# Mutations in a nanobody designed against a PC4 domain protein

The target is a Rhodobacterales protein containing a transcriptional coactivator p15 (PC4) C-terminal domain: MTHQPIHKIRLGLITATIWDNDGFYSVDLSRSYRDKDGNWQNTATFSQADLLNIAKCAERAEIWISRKTHAAQ

The starting binder is a 116-residue nanobody: QVQLVESGGGLVQPRGSLRLSCAASGFTFSTFAMSWYRQAPGKEREMVSTIRSVGGRTNYSDSVKGRFTISRDNAKNTVYLHMNSLKPEDTAVYYCNAIALADGPWGQGTQVTVSS

Predicted complex (target, then binder):
Amino acid sequence: MTHQPIHKIRLGLITATIWDNDGFYSVDLSRSYRDKDGNWQNTATFSQADLLNIAKCAERAEIWISRKTHAAQ
Amino acid sequence: QVQLVESGGGLVQPRGSLRLSCAASGFTFSTFAMSWYRQAPGKEREMVSTIRSVGGRTNYSDSVKGRFTISRDNAKNTVYLHMNSLKPEDTAVYYCNAIALADGPWGQGTQVTVSS
Repeated sequence: MTHQPIHKIRLGLITATIWDNDGFYSVDLSRSYRDKDGNWQNTATFSQADLLNIAKCAERAEIWISRKTHAAQ
Repeated sequence: QVQLVESGGGLVQPRGSLRLSCAASGFTFSTFAMSWYRQAPGKEREMVSTIRSVGGRTNYSDSVKGRFTISRDNAKNTVYLHMNSLKPEDTAVYYCNAIALADGPWGQGTQVTVSS
């Protein structure tokens, strides 16, 4: 079994990145977009249209962490 | 457009060292977490190390922990992988990528070969 340093959940341009810090998990939520010059930007500022995907990413991240922490039982 | 150019690979003896570089463009480098992946022939590409955009916290797979060190230089749009105590099983093509970047290409990678 491969032990990965992170786990990612992605819905459209929204990414939840789950960081495993020796069994202590933290989660980054971000949105990527192209600016007017065509360069990709990464932001933690969300529009109304992004909020449901943020909520889904957060929920899936919580489920993943819960399963990971309960798998030792 | 996103470009990722890996370099620094080569042929090394076991327990040797190498320093890989990845020059990035087409995105605001300082706002993306960066990762190194590797792919050995006939195997799936696997993530070996990551470095966060904020705070610089690093994470490593169990297979490389203690031997590899990831770092970044935001002024040069470059991420590095310092590889020490190399083993034949580290033989692979190494790639960098941005973690939260939507639909970005892979670079050509850089070959690392550790002779047995």

The site lies mainly on the target's β-strands. The binder's CDR1 loop runs along target W40, Q41 and N42, CDR2 covers the area around target W19, and CDR3 stretches from target I6 and K8 to W40. Numbering is sequential along each chain and follows no antibody scheme.

All structures are computed, and effects on binding are estimated from those models rather than measured. Each mutant is built on and compared with the baseline, the best design up to that point.

## CDR2 and the neighbouring loops

The first mutant combines R to M at position 52 with I to L at position 99, and is predicted to impair binding. In the baseline, binder R52 in CDR2 lies against target W19 and forms a salt bridge with D28, while binder I99 in CDR3 meets target I6 and K8. The mutant cannot be placed reliably on the target. Methionine's inability to form the salt bridge is a plausible cause, but the leucine may contribute.

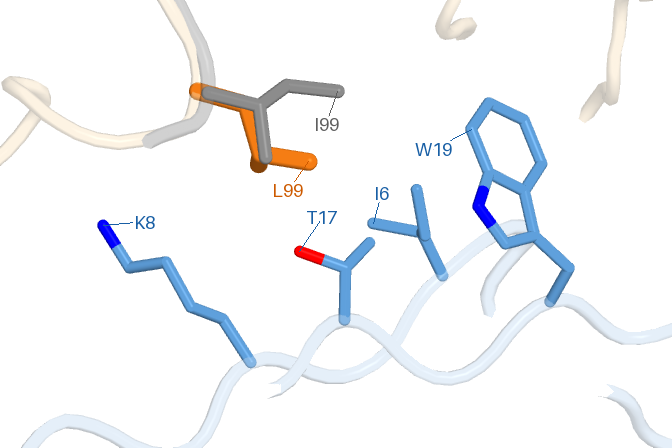
I to L at position 99 beside target I6, K8, T17 and W19, with the old side chain gray, the new one orange and target residues blue. Dashes in these pictures mark polar contacts in a single prediction; the text follows the consensus of the predictions, so the two can differ.

T to V at position 28, together with R to E at position 57, is also predicted to impair binding. Binder T28 in CDR1 hydrogen-bonds to target Q41, and binder R57 in CDR2 to target N21. Valine removes a hydroxyl, and glutamate brings negative charge toward a region containing target D20 and D22. Either could matter, and no dependable complex emerges to distinguish them.

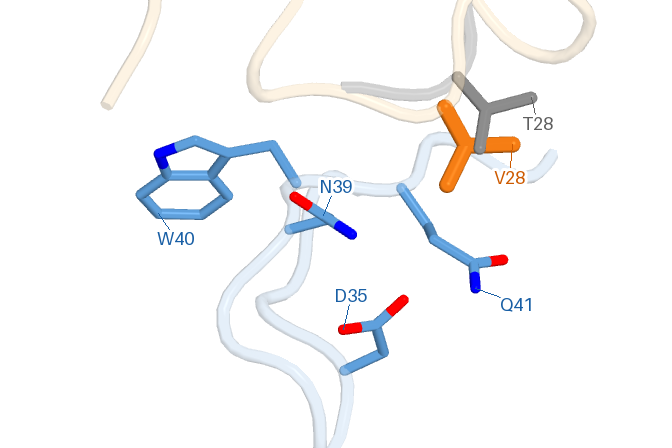
T to V at position 28, with target D35, N39, W40 and Q41.

N to V at position 59 is predicted to improve binding. This CDR2 residue gives up a hydrogen bond to the backbone of target D20, keeps its contacts with P5 and W19, and adds I6. These nonpolar neighbours probably suit valine better than an amide. Elsewhere, binder R57 and A100 gain hydrogen bonds to target S26 and S32, respectively, while binder I99 loses contact with target I6. V59 enters the baseline.

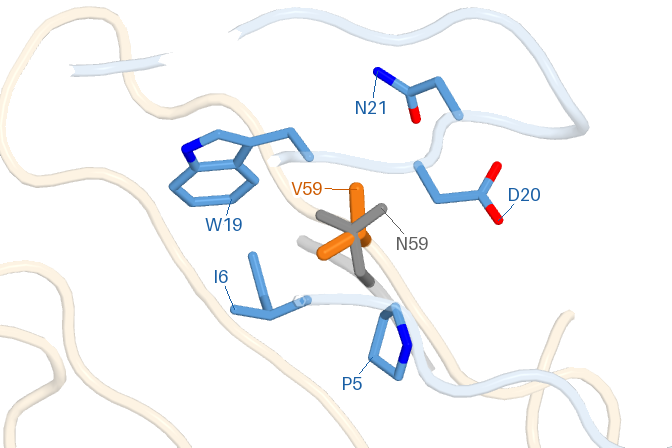
N to V at position 59, with target P5, I6, W19, D20 and N21.

Pairing R to I at position 52 with V to N at position 59 is predicted to impair binding severely. The model finds no convincing placement. Isoleucine cannot pair with the charge of target D28, and asparagine undoes the preceding gain beside target P5, I6 and W19, so both mutations may carry a cost.

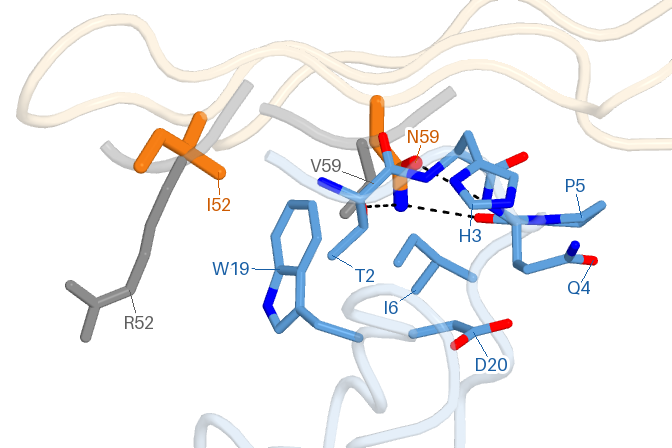
V to N at position 59 and R to I at position 52, with target residues including P5, I6, W19 and D20.

## CDR1, CDR3 and the surface around target W40

A mutant with V to G at position 54 and A to P at position 102 is predicted to improve binding. Position 54 in CDR2 makes no consistent target contact in either form. In CDR3, binder A102 touches only target W40, whereas proline also reaches L13 and S32. Its ring may fill space and stiffen the loop, although an indirect effect of the glycine cannot be excluded. Binder T28 and T31 also gain contacts with target Q41 and N42. Both mutations are carried forward.

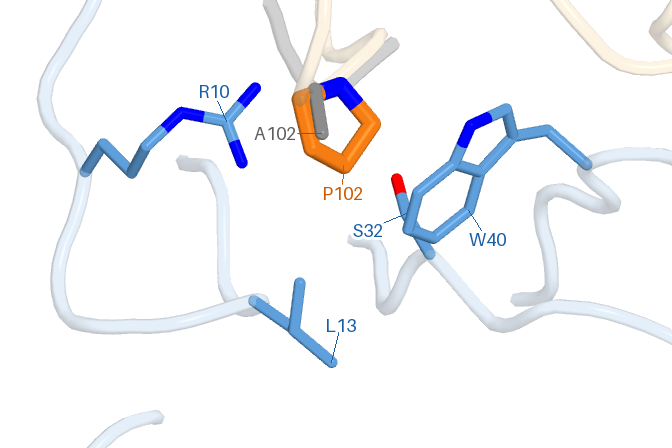
A to P at position 102, with target R10, L13, S32 and W40.

G to Y at position 26 plus A to E at position 100 is predicted to impair binding strongly. Binder G26 in CDR1 forms a main-chain hydrogen bond with the backbone of target W40. Binder A100 in CDR3 rests against target T15 while its backbone bonds to R10 and S32. Bulkier side chains may disturb these close approaches, but the mutant's position is too uncertain to show how.

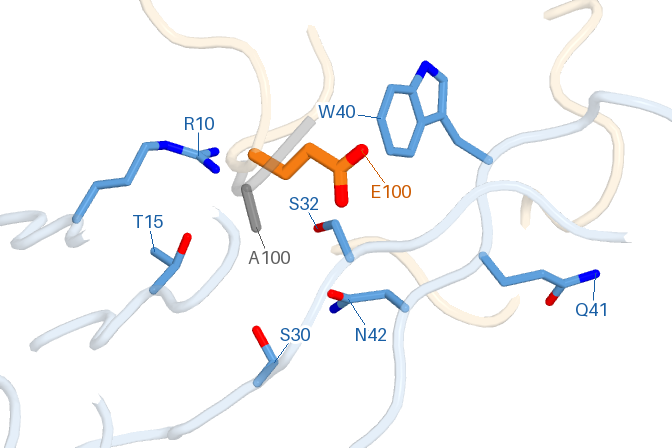
A to E at position 100, superimposed on the baseline pose, with target residues including R10, T15, S32 and N42.

On its own, G to P at position 26 is predicted to impair binding greatly. The backbone bond to target W40 disappears, and proline merely grazes target N39. Proline lacks an amide hydrogen and restricts backbone angles, so it probably cannot reproduce the geometry that glycine allows.

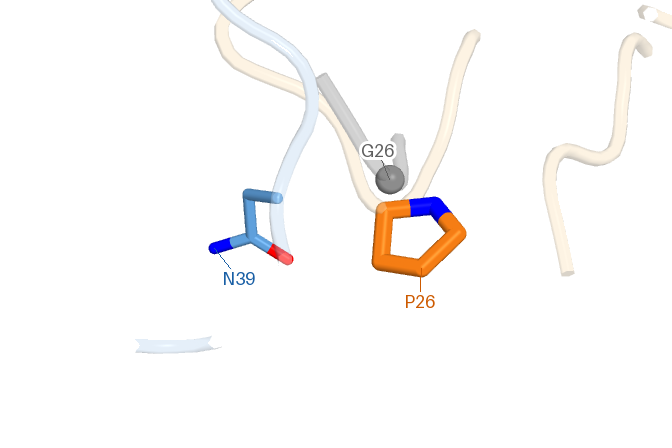
G to P at position 26, with target N39.

F to Y at position 32 is predicted to impair binding sharply. Binder F32 in CDR1 nestles against target W40, Q41 and N42, of which tyrosine retains only W40. The binder shifts on the target, and its R57 loses the hydrogen bond to target S26. The site appears to have little room for even an added hydroxyl.

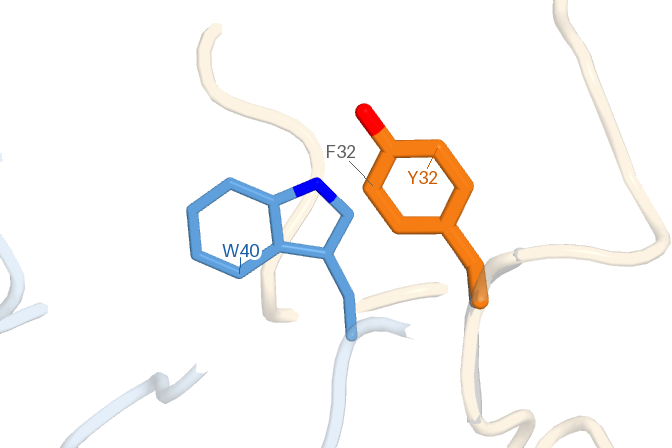
F to Y at position 32 beside target W40, with the baseline binder superimposed on the mutant's pose.

Another single mutation, G to L at position 26, is predicted to impair binding severely. No reliable complex is obtained, so the fate of the backbone bond to target W40 is unclear. Leucine has the amide hydrogen that proline lacks, which suggests that glycine's small size or conformational freedom is what matters here.

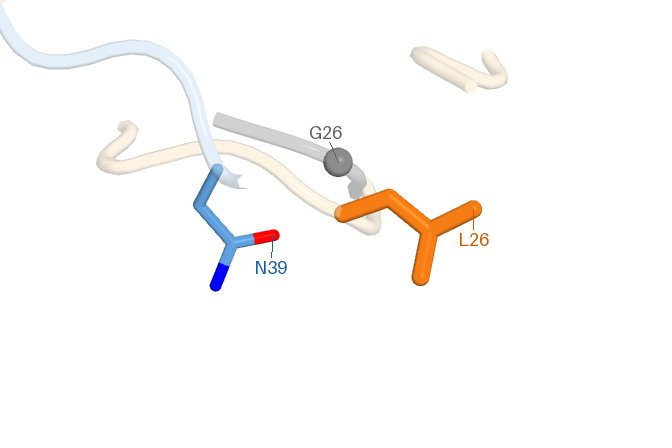
G to L at position 26, superimposed on the baseline pose, with target N39.

Together, F to L at position 32 and R to Y at position 52 are predicted to impair binding greatly. Leucine removes the aromatic ring beside target W40, Q41 and N42. Tyrosine could in principle lie against target W19, but it offers no positive charge to D28. The binding mode is unresolved, and the two effects cannot be separated.

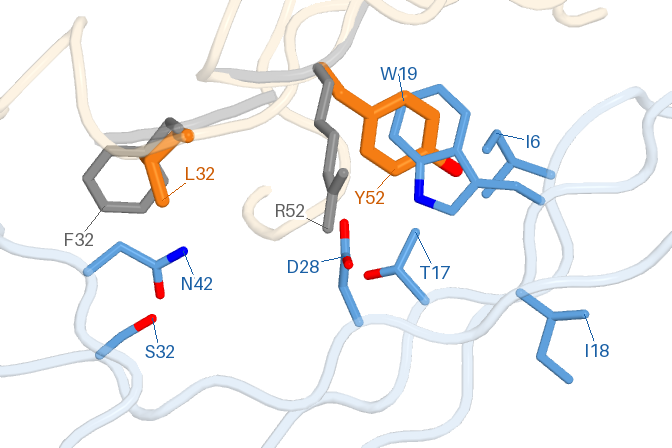
F to L at position 32 and R to Y at position 52, superimposed on the baseline pose, with target residues including W19, D28 and N42.

At position 102, P to I is predicted to impair binding strongly. The baseline proline fits among target L13, S32 and W40, whereas the mutant has no well-defined placement. Because isoleucine is also nonpolar, proline's compact shape or backbone constraint seems more important than hydrophobicity alone.

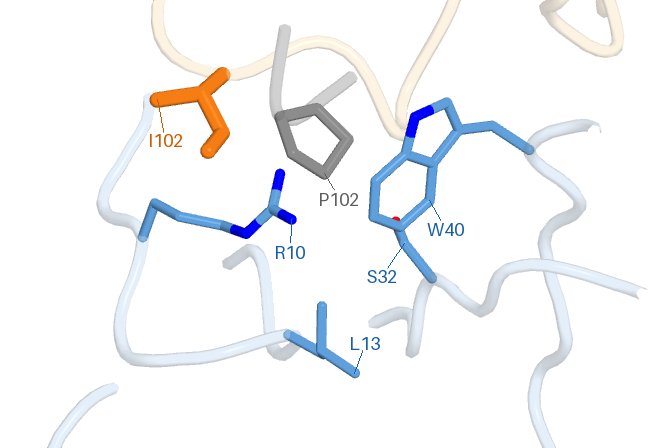
P to I at position 102, with target R10, L13, S32 and W40.

R to Y at position 52, now with A to K at position 100, is again predicted to impair binding severely. Tyrosine removes the charged partner of target D28, and lysine introduces a long, positive side chain near target R10. The complex cannot be modelled with confidence. All the mutants lacking binder R52 fare poorly, although each carries a second mutation.

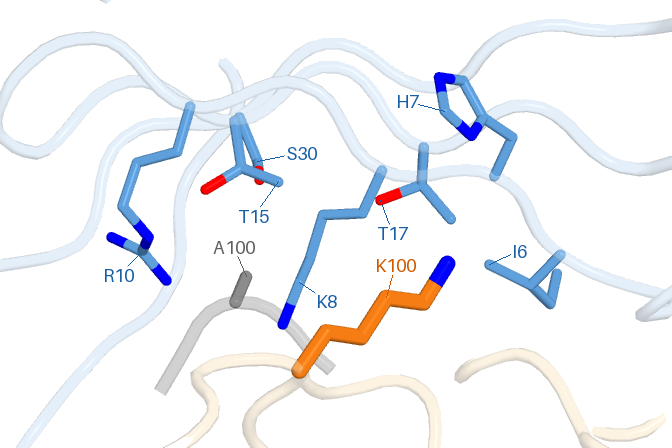
A to K at position 100, superimposed on the baseline pose, with target residues including K8, R10, T15 and T17.

## CDR2 and the surface around target W19

I to Y at position 51 is predicted to impair binding greatly. Binder I51 only brushes target W19, and tyrosine makes no lasting target contact. The changes appear nearby: binder R57 loses target W19 and S26, and binder V59 loses target N21, although framework M47 gains a backbone hydrogen bond to target Q4. Position 51 may therefore act by supporting the shape of CDR2.

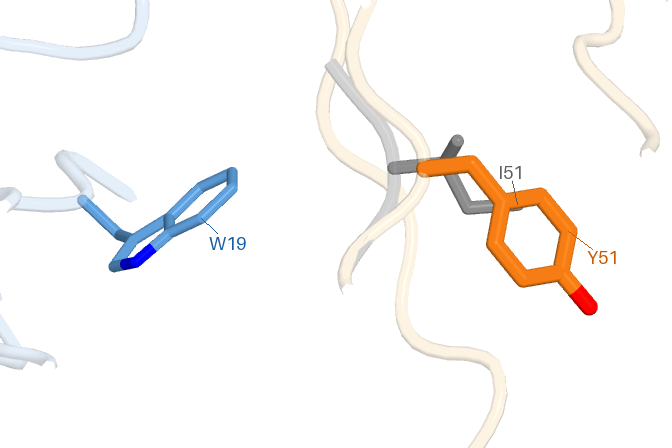
I to Y at position 51, with target W19.

I to L at position 51 is predicted to impair binding too, though less than tyrosine does. Leucine keeps the same marginal contact with target W19, so the contacts do not explain this result.

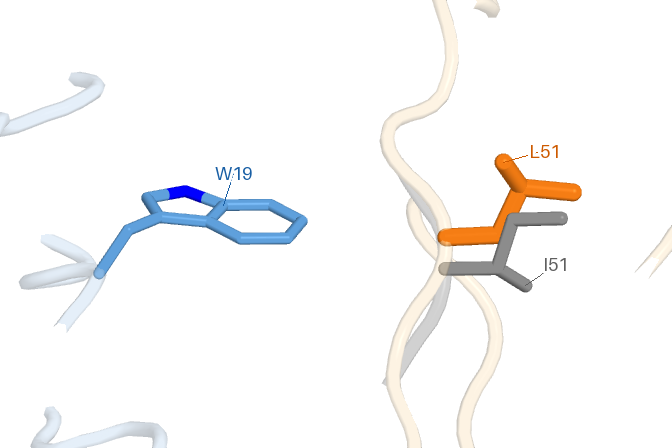
I to L at position 51, with target W19.

The combination of R to Y at position 57 and L to I at position 101 is predicted to improve binding. Binder R57 lies against target W19 and hydrogen-bonds to S26. Tyrosine keeps W19 and both contacts and hydrogen-bonds to target N21, a mixed surface that plausibly suits an aromatic ring with a polar tip. In CDR3, isoleucine touches target W40 as leucine does. Some contacts lapse, including that of binder P102 with target L13. Neither mutation is tested alone, and both join the baseline.

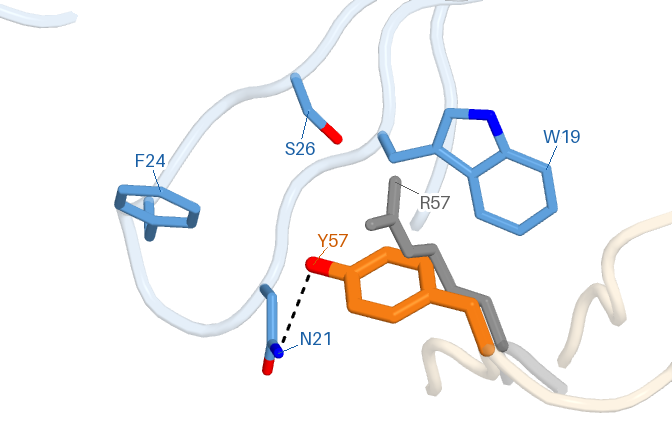
R to Y at position 57, with target W19, N21, F24 and S26.

## Backbone contacts of CDR1 and CDR3

T to Y at position 28 with I to F at position 51 is predicted to impair binding strongly. Binder T28 pairs with the backbone of target W40 and hydrogen-bonds to Q41, an arrangement that a large ring may disrupt. Phenylalanine also replaces binder I51, where both earlier substitutions are unfavourable. The mutant yields no trustworthy complex, leaving either explanation open.

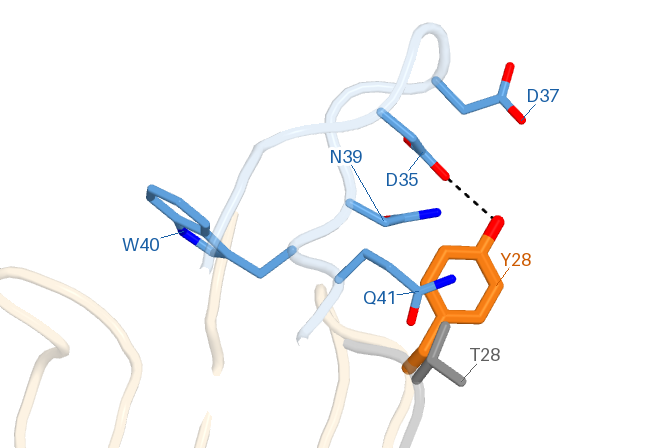
T to Y at position 28, with target D35, D37, N39, W40 and Q41.

A to T at position 100 is predicted to leave binding essentially unchanged. Threonine preserves the contact with target T15 and the backbone bond to S32, and adds a backbone bond to target R10 and hydrogen bonds to S32 and N42. Meanwhile, binder I99 exchanges its packing against target K8 and T17 for a backbone bond to K8. Gains and losses may cancel, and the baseline keeps alanine.

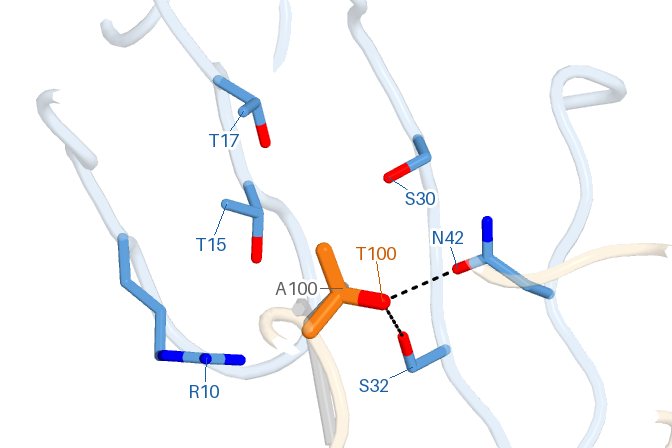
A to T at position 100, with target residues including R10, T15, S32 and N42.

Repeated on the current baseline, G to L at position 26 is still predicted to impair binding severely. Replacing the glycine that bonds to target W40 once more leaves the complex undefined. The mutations at binder positions 57 and 101 evidently do not compensate.

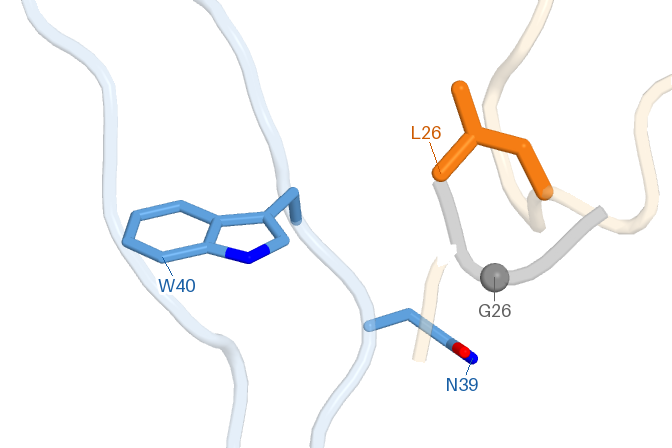
G to L at position 26, superimposed on the baseline pose, with target N39 and W40.

F to R at position 27 alongside Y to V at position 57 is predicted to impair binding greatly. Binder F27 in CDR1 leans on target W40, and binder Y57 spans target W19 and N21. One ring becomes a charged chain and the other a short side chain that cannot hydrogen-bond. Either loss could explain why no credible placement is found.

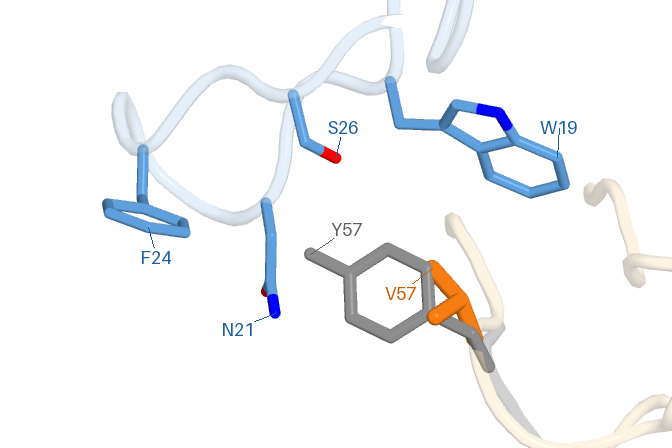
Y to V at position 57, superimposed on the baseline pose, with target W19, N21, F24 and S26.

## The interface as a whole

The best design overall is: QVQLVESGGGLVQPRGSLRLSCAASGFTFSTFAMSWYRQAPGKEREMVSTIRSGGGYTVYSDSVKGRFTISRDNAKNTVYLHMNSLKPEDTAVYYCNAIAIPDGPWGQGTQVTVSS

It carries G54, Y57, V59, I101 and P102, which together are predicted to improve binding greatly over the starting nanobody. Its interface is modelled with confidence and also places target D22 in a salt bridge with binder K65, close to the like charge of binder D62.

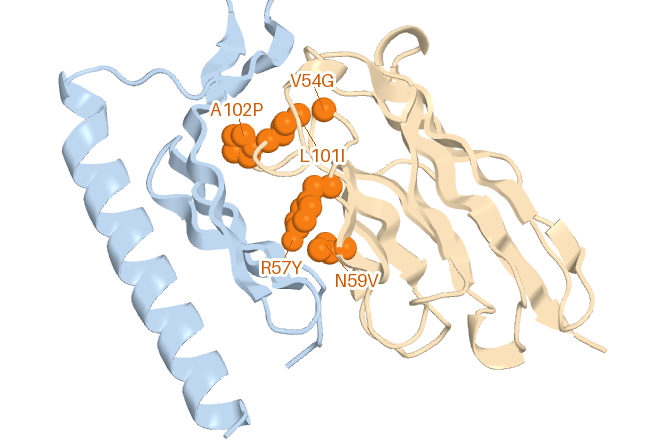
The final complex, with the target pale blue, the binder pale orange and side chains that differ from the start as orange spheres.

The predictions favour a binder that engages both of the target's tryptophans at this site, W19 and W40. Around W40, they favour binder G26 and T28 for backbone pairing, phenylalanines at 27 and 32, an aliphatic residue at 101 and a compact proline at 102. Position 100 accepts a small, uncharged alanine or threonine. Around target W19, they favour nonpolar valine at binder position 59 and isoleucine at 51. Arginine at 52, paired with target D28, and tyrosine at 57 also appear preferred, though the evidence there, as at 27, 28 and 101, comes only from double mutants.

The models argue against replacing binder G26 or I51, adding a hydroxyl to F32, or exchanging P102 for isoleucine. Less directly, they also discourage removing the positive charge at position 52 or placing a long, charged side chain at 100.